# Mutating a helical minibinder against SRC2

The target was SRC2, a protein from the rosid group of flowering plants, and the sequence used may represent a single domain. The binding site lay mostly on loops. One presented the hydrophobic F21-I22 pair, another carried R84, S85 and L86, and lysines lay at the margins.

Target sequence: MEQRTLKLKLISAKDLKDVNFISKMDVYAVVSLQGDDSHGKQKTKTKVAKDCGTHPTWNFPMKFTLDELLLNRLSLEFKLVCDRSLGDKDIGQVVVPVKELFDSVAAAAADPNSMKFIAYQVRKPSGKPKGELHFSYKFGDKVPFPVTAARREGL

Starting binder, 69 residues: NDSDENYTPQQLAAEILYDLIDPYAKRFDSLTPEEREILIMLARMFLALSEDEAANRKMRKILREVEAQ

Predicted structure:
Amino acid sequence: MEQRTLKLKLISAKDLKDVNFISKMDVYAVVSLQGDDSHGKQKTKTKVAKDCGTHPTWNFPMKFTLDELLLNRLSLEFKLVCDRSLGDKDIGQVVVPVKELFDSVAAAAADPNSMKFIAYQVRKPSGKPKGELHFSYKFGDKVPFPVTAARREGL
Amino acid sequence: NDSDENYTPQQLAAEILYDLIDPYAKRFDSLTPEEREILIMLARMFLALSEDEAANRKMRKILREVEAQ
């Protein structure tokens, strides 16, 4: 039983739905690992890209710990949110199966030490597509999973 | 047309007012006296038009805080 790190840099989005009428949007992202609640919630919130409108840039690094036994059930959820002081507004989301990211790296036979760049279509709350999300990622080293259930007490 | 973008004219006016208010609300502690008066005016207009009770509660809180200065 093995764990593996997923290193991810959330780079930018483009052509997002503009949920404002006049002012440029301030946009942040919330990225969470779905499909494994046994190790606590893994969720990361980026900084707010202020005055970015429909083209936020964050270049925000983050890491996730993956249980390889659950690889086929894991997904990353990227929620894009307009920061508004009296109530944030959802812009859209991307949901990515982790296995899809893993298989994409394996198929490329690329340098395992370099980041793979990828873009996904953003889906609005209506389900309709609008905009793209750009990130890079790589899978890190394996961490042995102890015979007793792993609780990373020093994490 | 997006499925969550159907506004009546009244709802549209309220959303535009909300968008005008937000920059002032984000800089609340650093507003000039003129900017405070603009915020008060816009907030009152919003409350006159908005049917969104959650947004209205937050807007009334803003008004109380500005008027307490």

All structures and outcomes here were computed, so every judgment about binding is a prediction and none is a measurement.

In the starting model, binder helix 1 ran along both loops. Its L12, E15 and I16 lay against target F21, and its L20 against target I22. From helix 3, binder K58, M59 and I62 met target L86. Mutations always refer to the binder, and each variant was compared with the reference, the best design up to that point.

## Helix 1 and its neighbours

D19E/D22N was predicted to be neutral. Binder D19 had hydrogen-bonded to the backbone of target F21, I22 and S23 and to the S23 side chain. The longer glutamate kept these bonds and also packed against F21. At binder position 22, asparagine preserved the hydrogen bonds to target S85 but no longer leaned on R84, while binder K26 lost its bond to the D83 backbone. The starting design remained the reference.

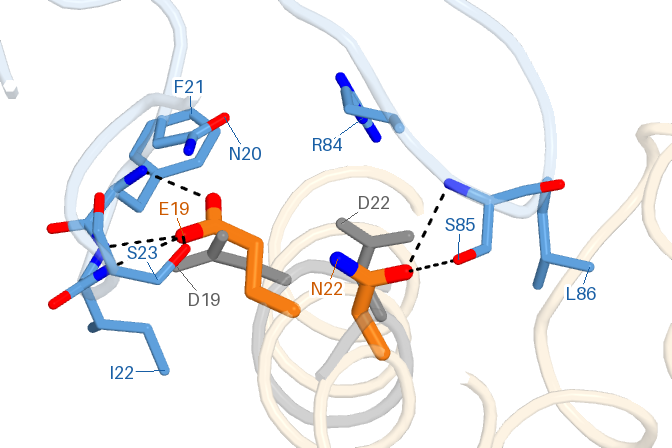
D19E/D22N beside target N20 to S23 and R84 to L86, with old side chains gray, new ones orange and target residues blue. Here and below, any dashes link polar atoms that lie close in one sampled model; the text counts only contacts that most of the models share.

S3D was predicted to have a neutral effect. The serine, in the binder's N-terminal loop, had made no lasting contact, whereas aspartate formed a salt bridge with target K128. Binder D22 meanwhile lost its packing against target R84. An exposed salt bridge competes with water, which may explain the lack of gain.

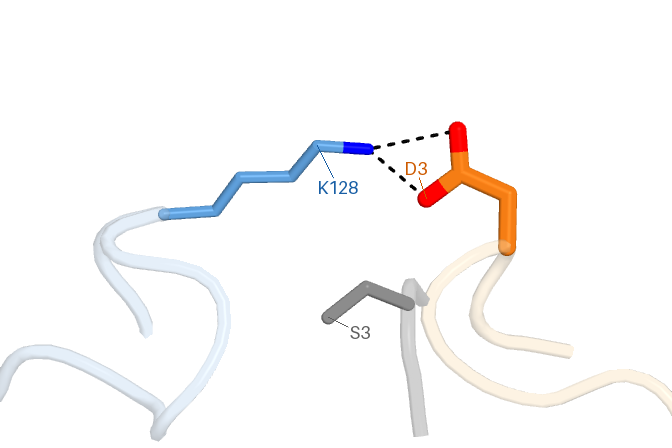
S3D near target K128, with the old binder laid onto the new pose.

For D19F, the prediction was deleterious. No reliable binding pose emerged. A phenyl ring cannot accept the hydrogen bonds that aspartate had received from the target's F21 to S23 backbone, and their loss was the likely cause.

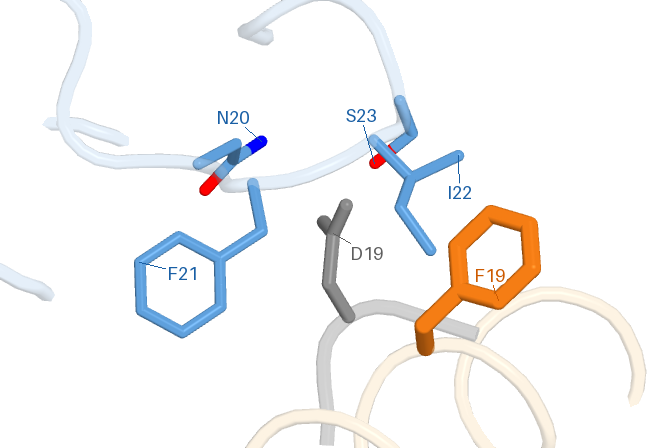
D19F beside target N20, F21, I22 and S23.

S3L/A25H/K58Y was predicted to be deleterious, and the complex could not be modelled with confidence. Binder S3 had been free, A25 had grazed target S85, and K58 had packed against target L86. Rings at the latter two positions might have crowded that loop, but the three effects could not be separated.

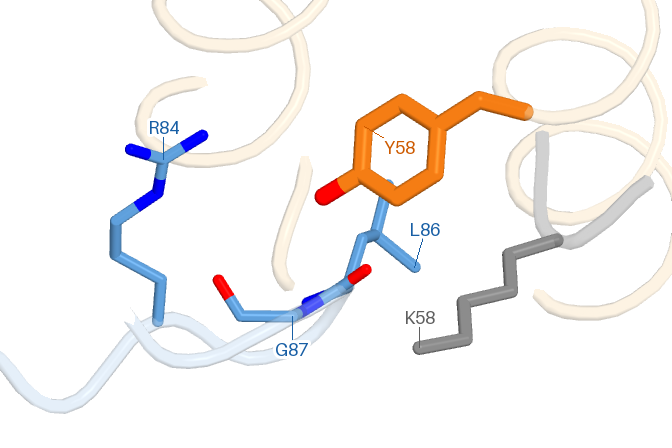
K58Y near target R84, L86 and G87, with the variant laid onto the reference pose.

I16V came out as neutral in the prediction. Valine, one carbon shorter than isoleucine, still packed against target F21, so either branched side chain apparently covered the ring adequately. The reference kept I16.

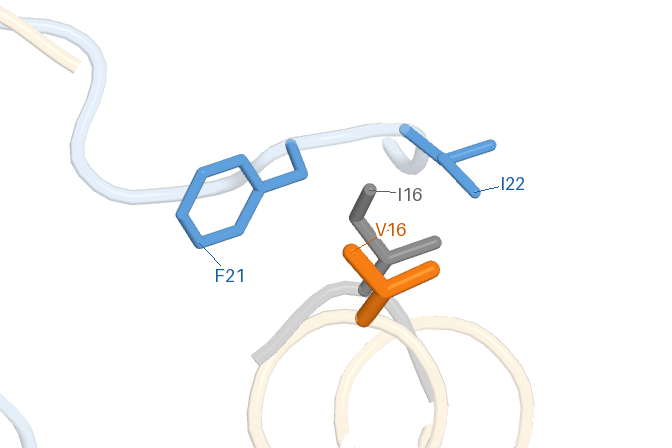
I16V beside target F21 and I22.

E15D/D19H was predicted to be deleterious. Binder E15 had rested on target F21, and aspartate has less reach. Histidine put a rigid ring where D19 had engaged the target backbone. Either change could have mattered, and the uncertain pose did not distinguish them.

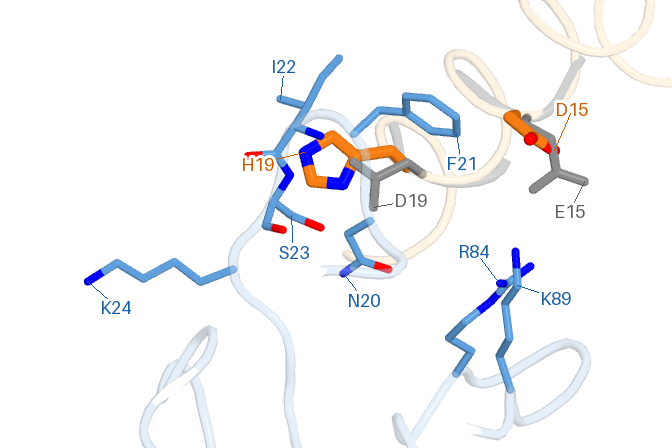
E15D/D19H near target N20 to K24, R84 and K89, with the variant laid onto the reference pose.

Y18W/D19H also gave a deleterious prediction, with no dependable pose. Binder Y18 had packed against target R84 and L86 and hydrogen-bonded to the backbone of L86 and G87. Tryptophan is larger and lacks that hydroxyl, although the accompanying histidine could equally have been responsible.

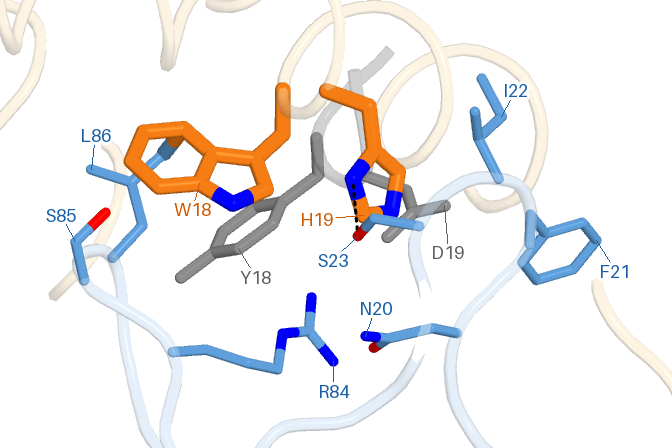
Y18W/D19H beside target N20 to S23 and R84 to L86.

## The contacts around target R84 and L86

Y18E was predicted to be beneficial and became the reference. Glutamate gave up the tyrosine's hydrogen bonds but still packed against target R84 and L86, and it formed a salt bridge with R84. The surroundings shifted too. Binder F46 gained contact with L86 as I62 lost it, and binder K26 paired with target D83. Binder D22 slipped off R84 and came near the like-charged target D26. The benefit could have come from the new charge, from removing a bulky ring, or from both.

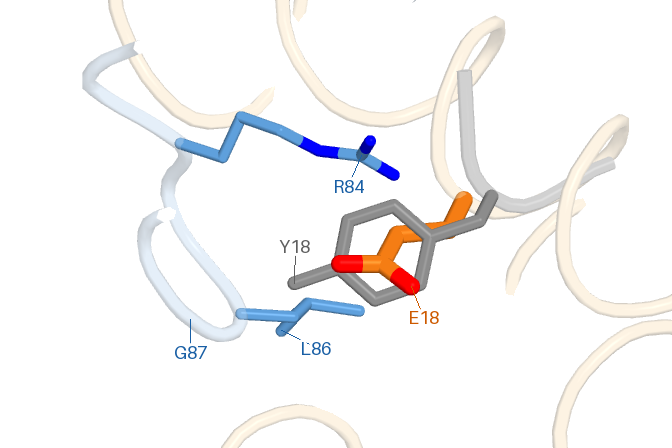
Y18E beside target R84, L86 and G87.

E18A/D19Q was predicted to be beneficial, and both mutations were carried forward. Alanine abandoned the salt bridge to target R84 and only brushed L86, against which binder I21 now packed. Glutamine kept the hydrogen bonds to the backbone of target F21 and I22 and added packing against F21, but lost the bonds to S23. Binder D4 also let go of target S126. Neither mutation was tested alone, but an acid was evidently dispensable at both positions. One reading of the series Y18, E18, A18 is that less bulk let L86 settle among the binder's hydrophobic residues.

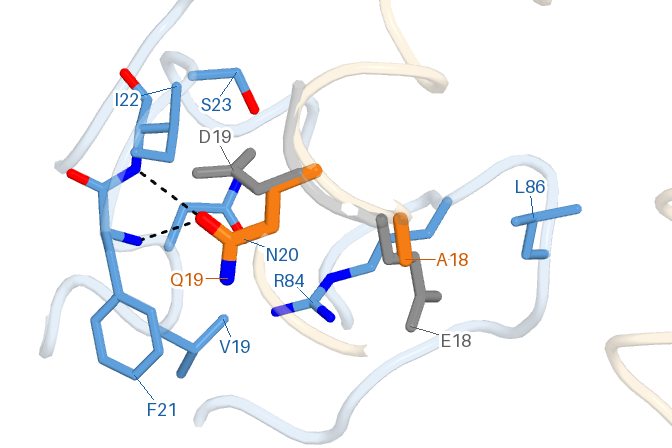
E18A/D19Q beside target V19 to S23, R84 and L86.

K58R was predicted to be neutral and was not kept. Arginine, like lysine, offers a long aliphatic stem, and it maintained the packing against target L86 while extending to G87. A salt bridge also appeared between binder E5 and target K89, without an overall gain.

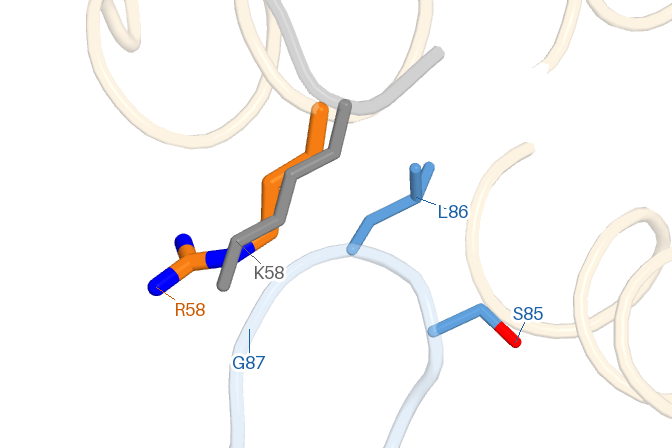
K58R beside target S85, L86 and G87.

The helix 2 variant I40K/F46Y had a neutral predicted effect, leaving the reference unchanged. Position 40 made no persistent target contact as either residue. Tyrosine retained the phenylalanine's packing against target L86, as might be expected of so similar a ring, though binder I21 lost its contact there.

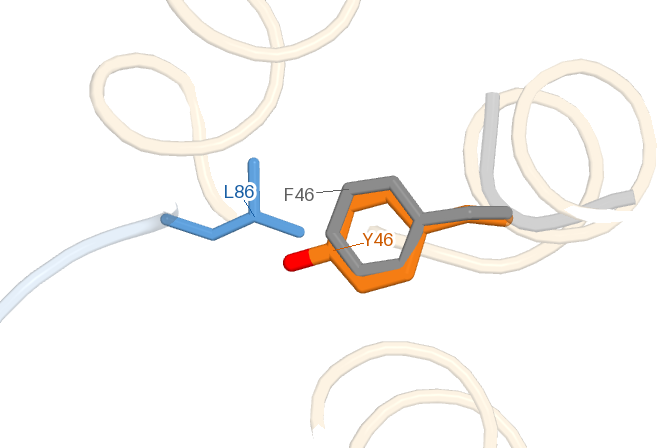
F46Y beside target L86.

## The N-terminal loop and the helical framework

D2A/P23T/A55L was predicted to be strongly deleterious, and no convincing pose was found. Alanine removed the charge with which binder D2 had paired with target K124. Binder P23 had made no steady contact, while A55 had lain at the edge of target L86, where leucine might not fit. The lost salt bridge and crowding were both plausible causes.

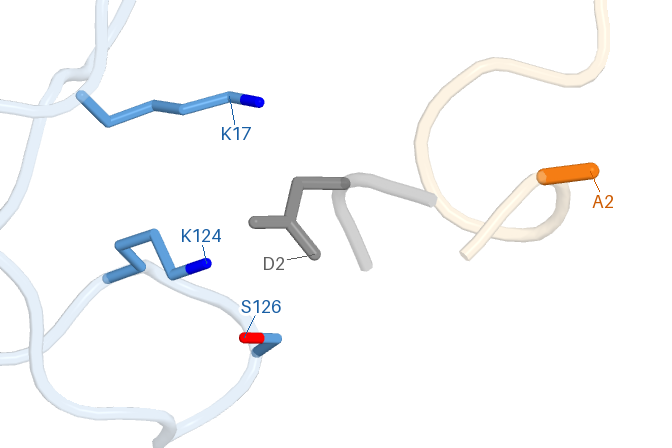
D2A near target K17, K124 and S126, with the variant laid onto the reference pose.

For S3W/D22T/F46I, the predicted effect was strongly deleterious and the pose unreliable. Binder S3 had been uninvolved, but D22 had hydrogen-bonded to the side chain and backbone of target S85, and F46 had packed against L86. Threonine and isoleucine branch close to the backbone and may have failed to reproduce those contacts, though a role for the tryptophan could not be excluded.

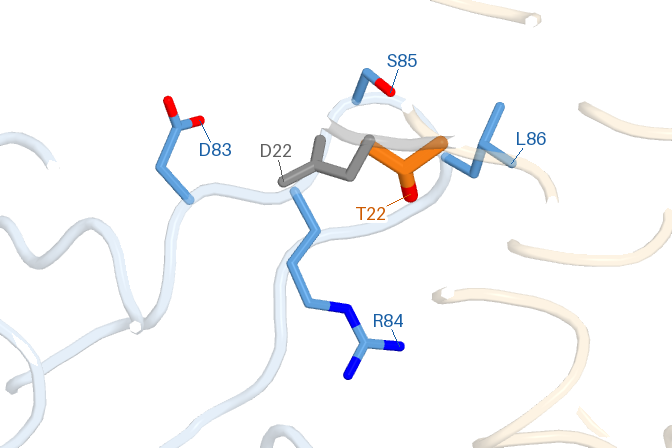
D22T beside target D83, R84, S85 and L86.

S3D/A13L/P23I was predicted to be beneficial and became the reference. None of the replaced residues had steadily touched the target. Binder D3 now packed against target K128 and formed a salt bridge with it, I23 packed against target S23, and L13 stayed out of contact. Replacing proline also restores a backbone hydrogen-bond donor, which may have steadied helix 1. S3D alone had been neutral in the starting design, so the salt bridge could not simply be given the credit.

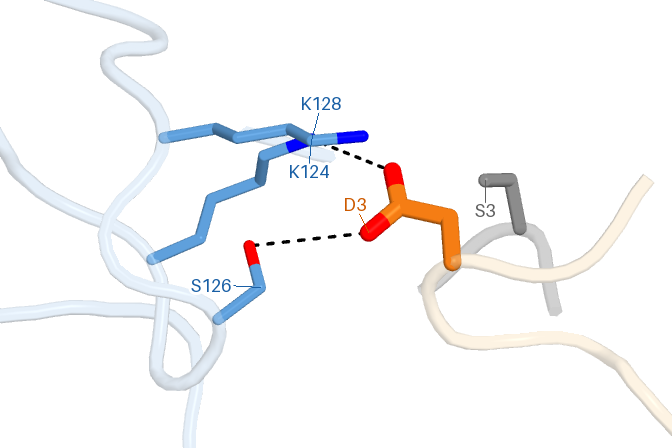
S3D near target K124, S126 and K128.

D3Q/I23S/K58S was predicted to be strongly deleterious. Glutamine lost the contacts with target K128, and serine at binder position 23 no longer reached target S23. Serine at position 58 only skimmed target S85 and L86, and binder I21 also came away from L86. The interface had thinned in several regions at once, and the losses probably added up.

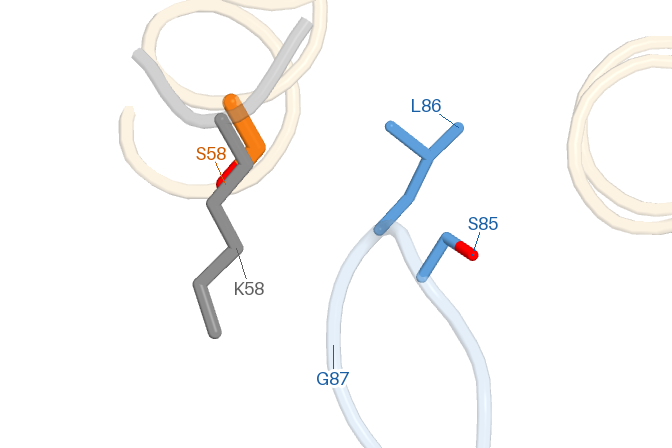
K58S beside target S85, L86 and G87.

A43L on its own was predicted to be strongly deleterious. This helix 2 alanine had no steady contact with the target, so interface contacts did not explain why the pose became uncertain. The larger leucine may have disturbed the packing between the binder's own helices.

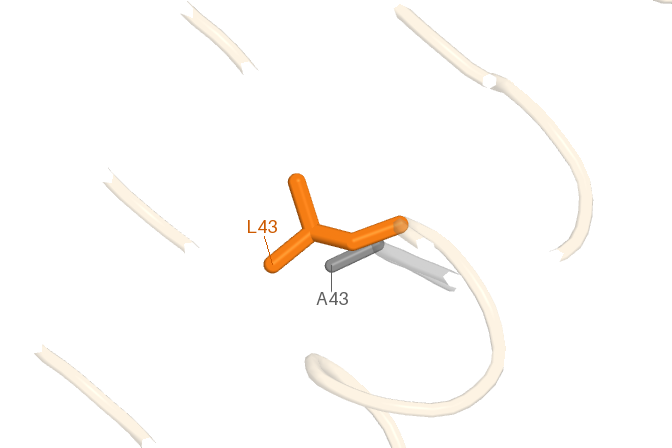
A43L, with no target residue close enough to be drawn.

I16L/Q19Y/A25G gave a strongly deleterious prediction and no trustworthy pose. Binder I16 had packed against target F21 and I22, and leucine differs in shape. Glycine, replacing an alanine that grazed target S85, tends to destabilize helices. Tyrosine removed the Q19 amide that had bonded to the F21 and I22 backbone, making it a likely contributor given the result for D19F.

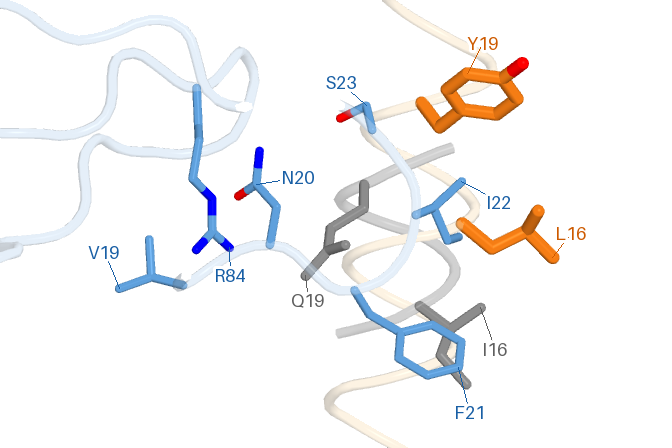
I16L/Q19Y beside target V19 to S23 and R84.

## The interface as a whole

The best design overall was the S3D/A13L/P23I variant, which differed from the start by S3D/A13L/Y18A/D19Q/P23I. It was predicted to bind far better than the starting design, and its interface was modelled with confidence.

Final binder: NDDDENYTPQQLLAEILAQLIDIYAKRFDSLTPEEREILIMLARMFLALSEDEAANRKMRKILREVEAQ

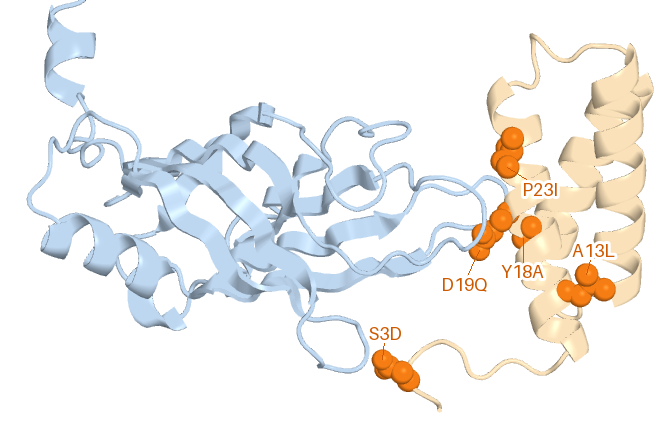
The final complex, with the target pale blue, the binder pale orange and side chains that differ from the start as orange spheres.

The predictions favored hydrophobic cover for both target loops. Binder L12, I16, L20 and the stem of E15 covered target F21 and I22, with valine tolerated at 16. Binder I21, F46, K58 and M59 surrounded target L86, with tyrosine tolerated at 46 and arginine at 58. Position 18 did best as alanine, in combination with Q19.

Among the polar contacts, the predictions favored an acid or amide at binder position 19 to hydrogen-bond with the target's F21 and I22 backbone, and aspartate or asparagine at 22 for target S85. In the final model, binder K26 paired with target D26 and D83, E15 with R84, and D3 with K128. Binder Y7 hydrogen-bonded to target K89, and I23 packed against target S23.

The changes most clearly disfavored were a ring at position 19 and leucine in place of A43. Removing the N-terminal acids, shortening K58, adding bulk at 55 or placing branched residues at 22 and 46 also accompanied poorer predictions, but only in combination with other mutations.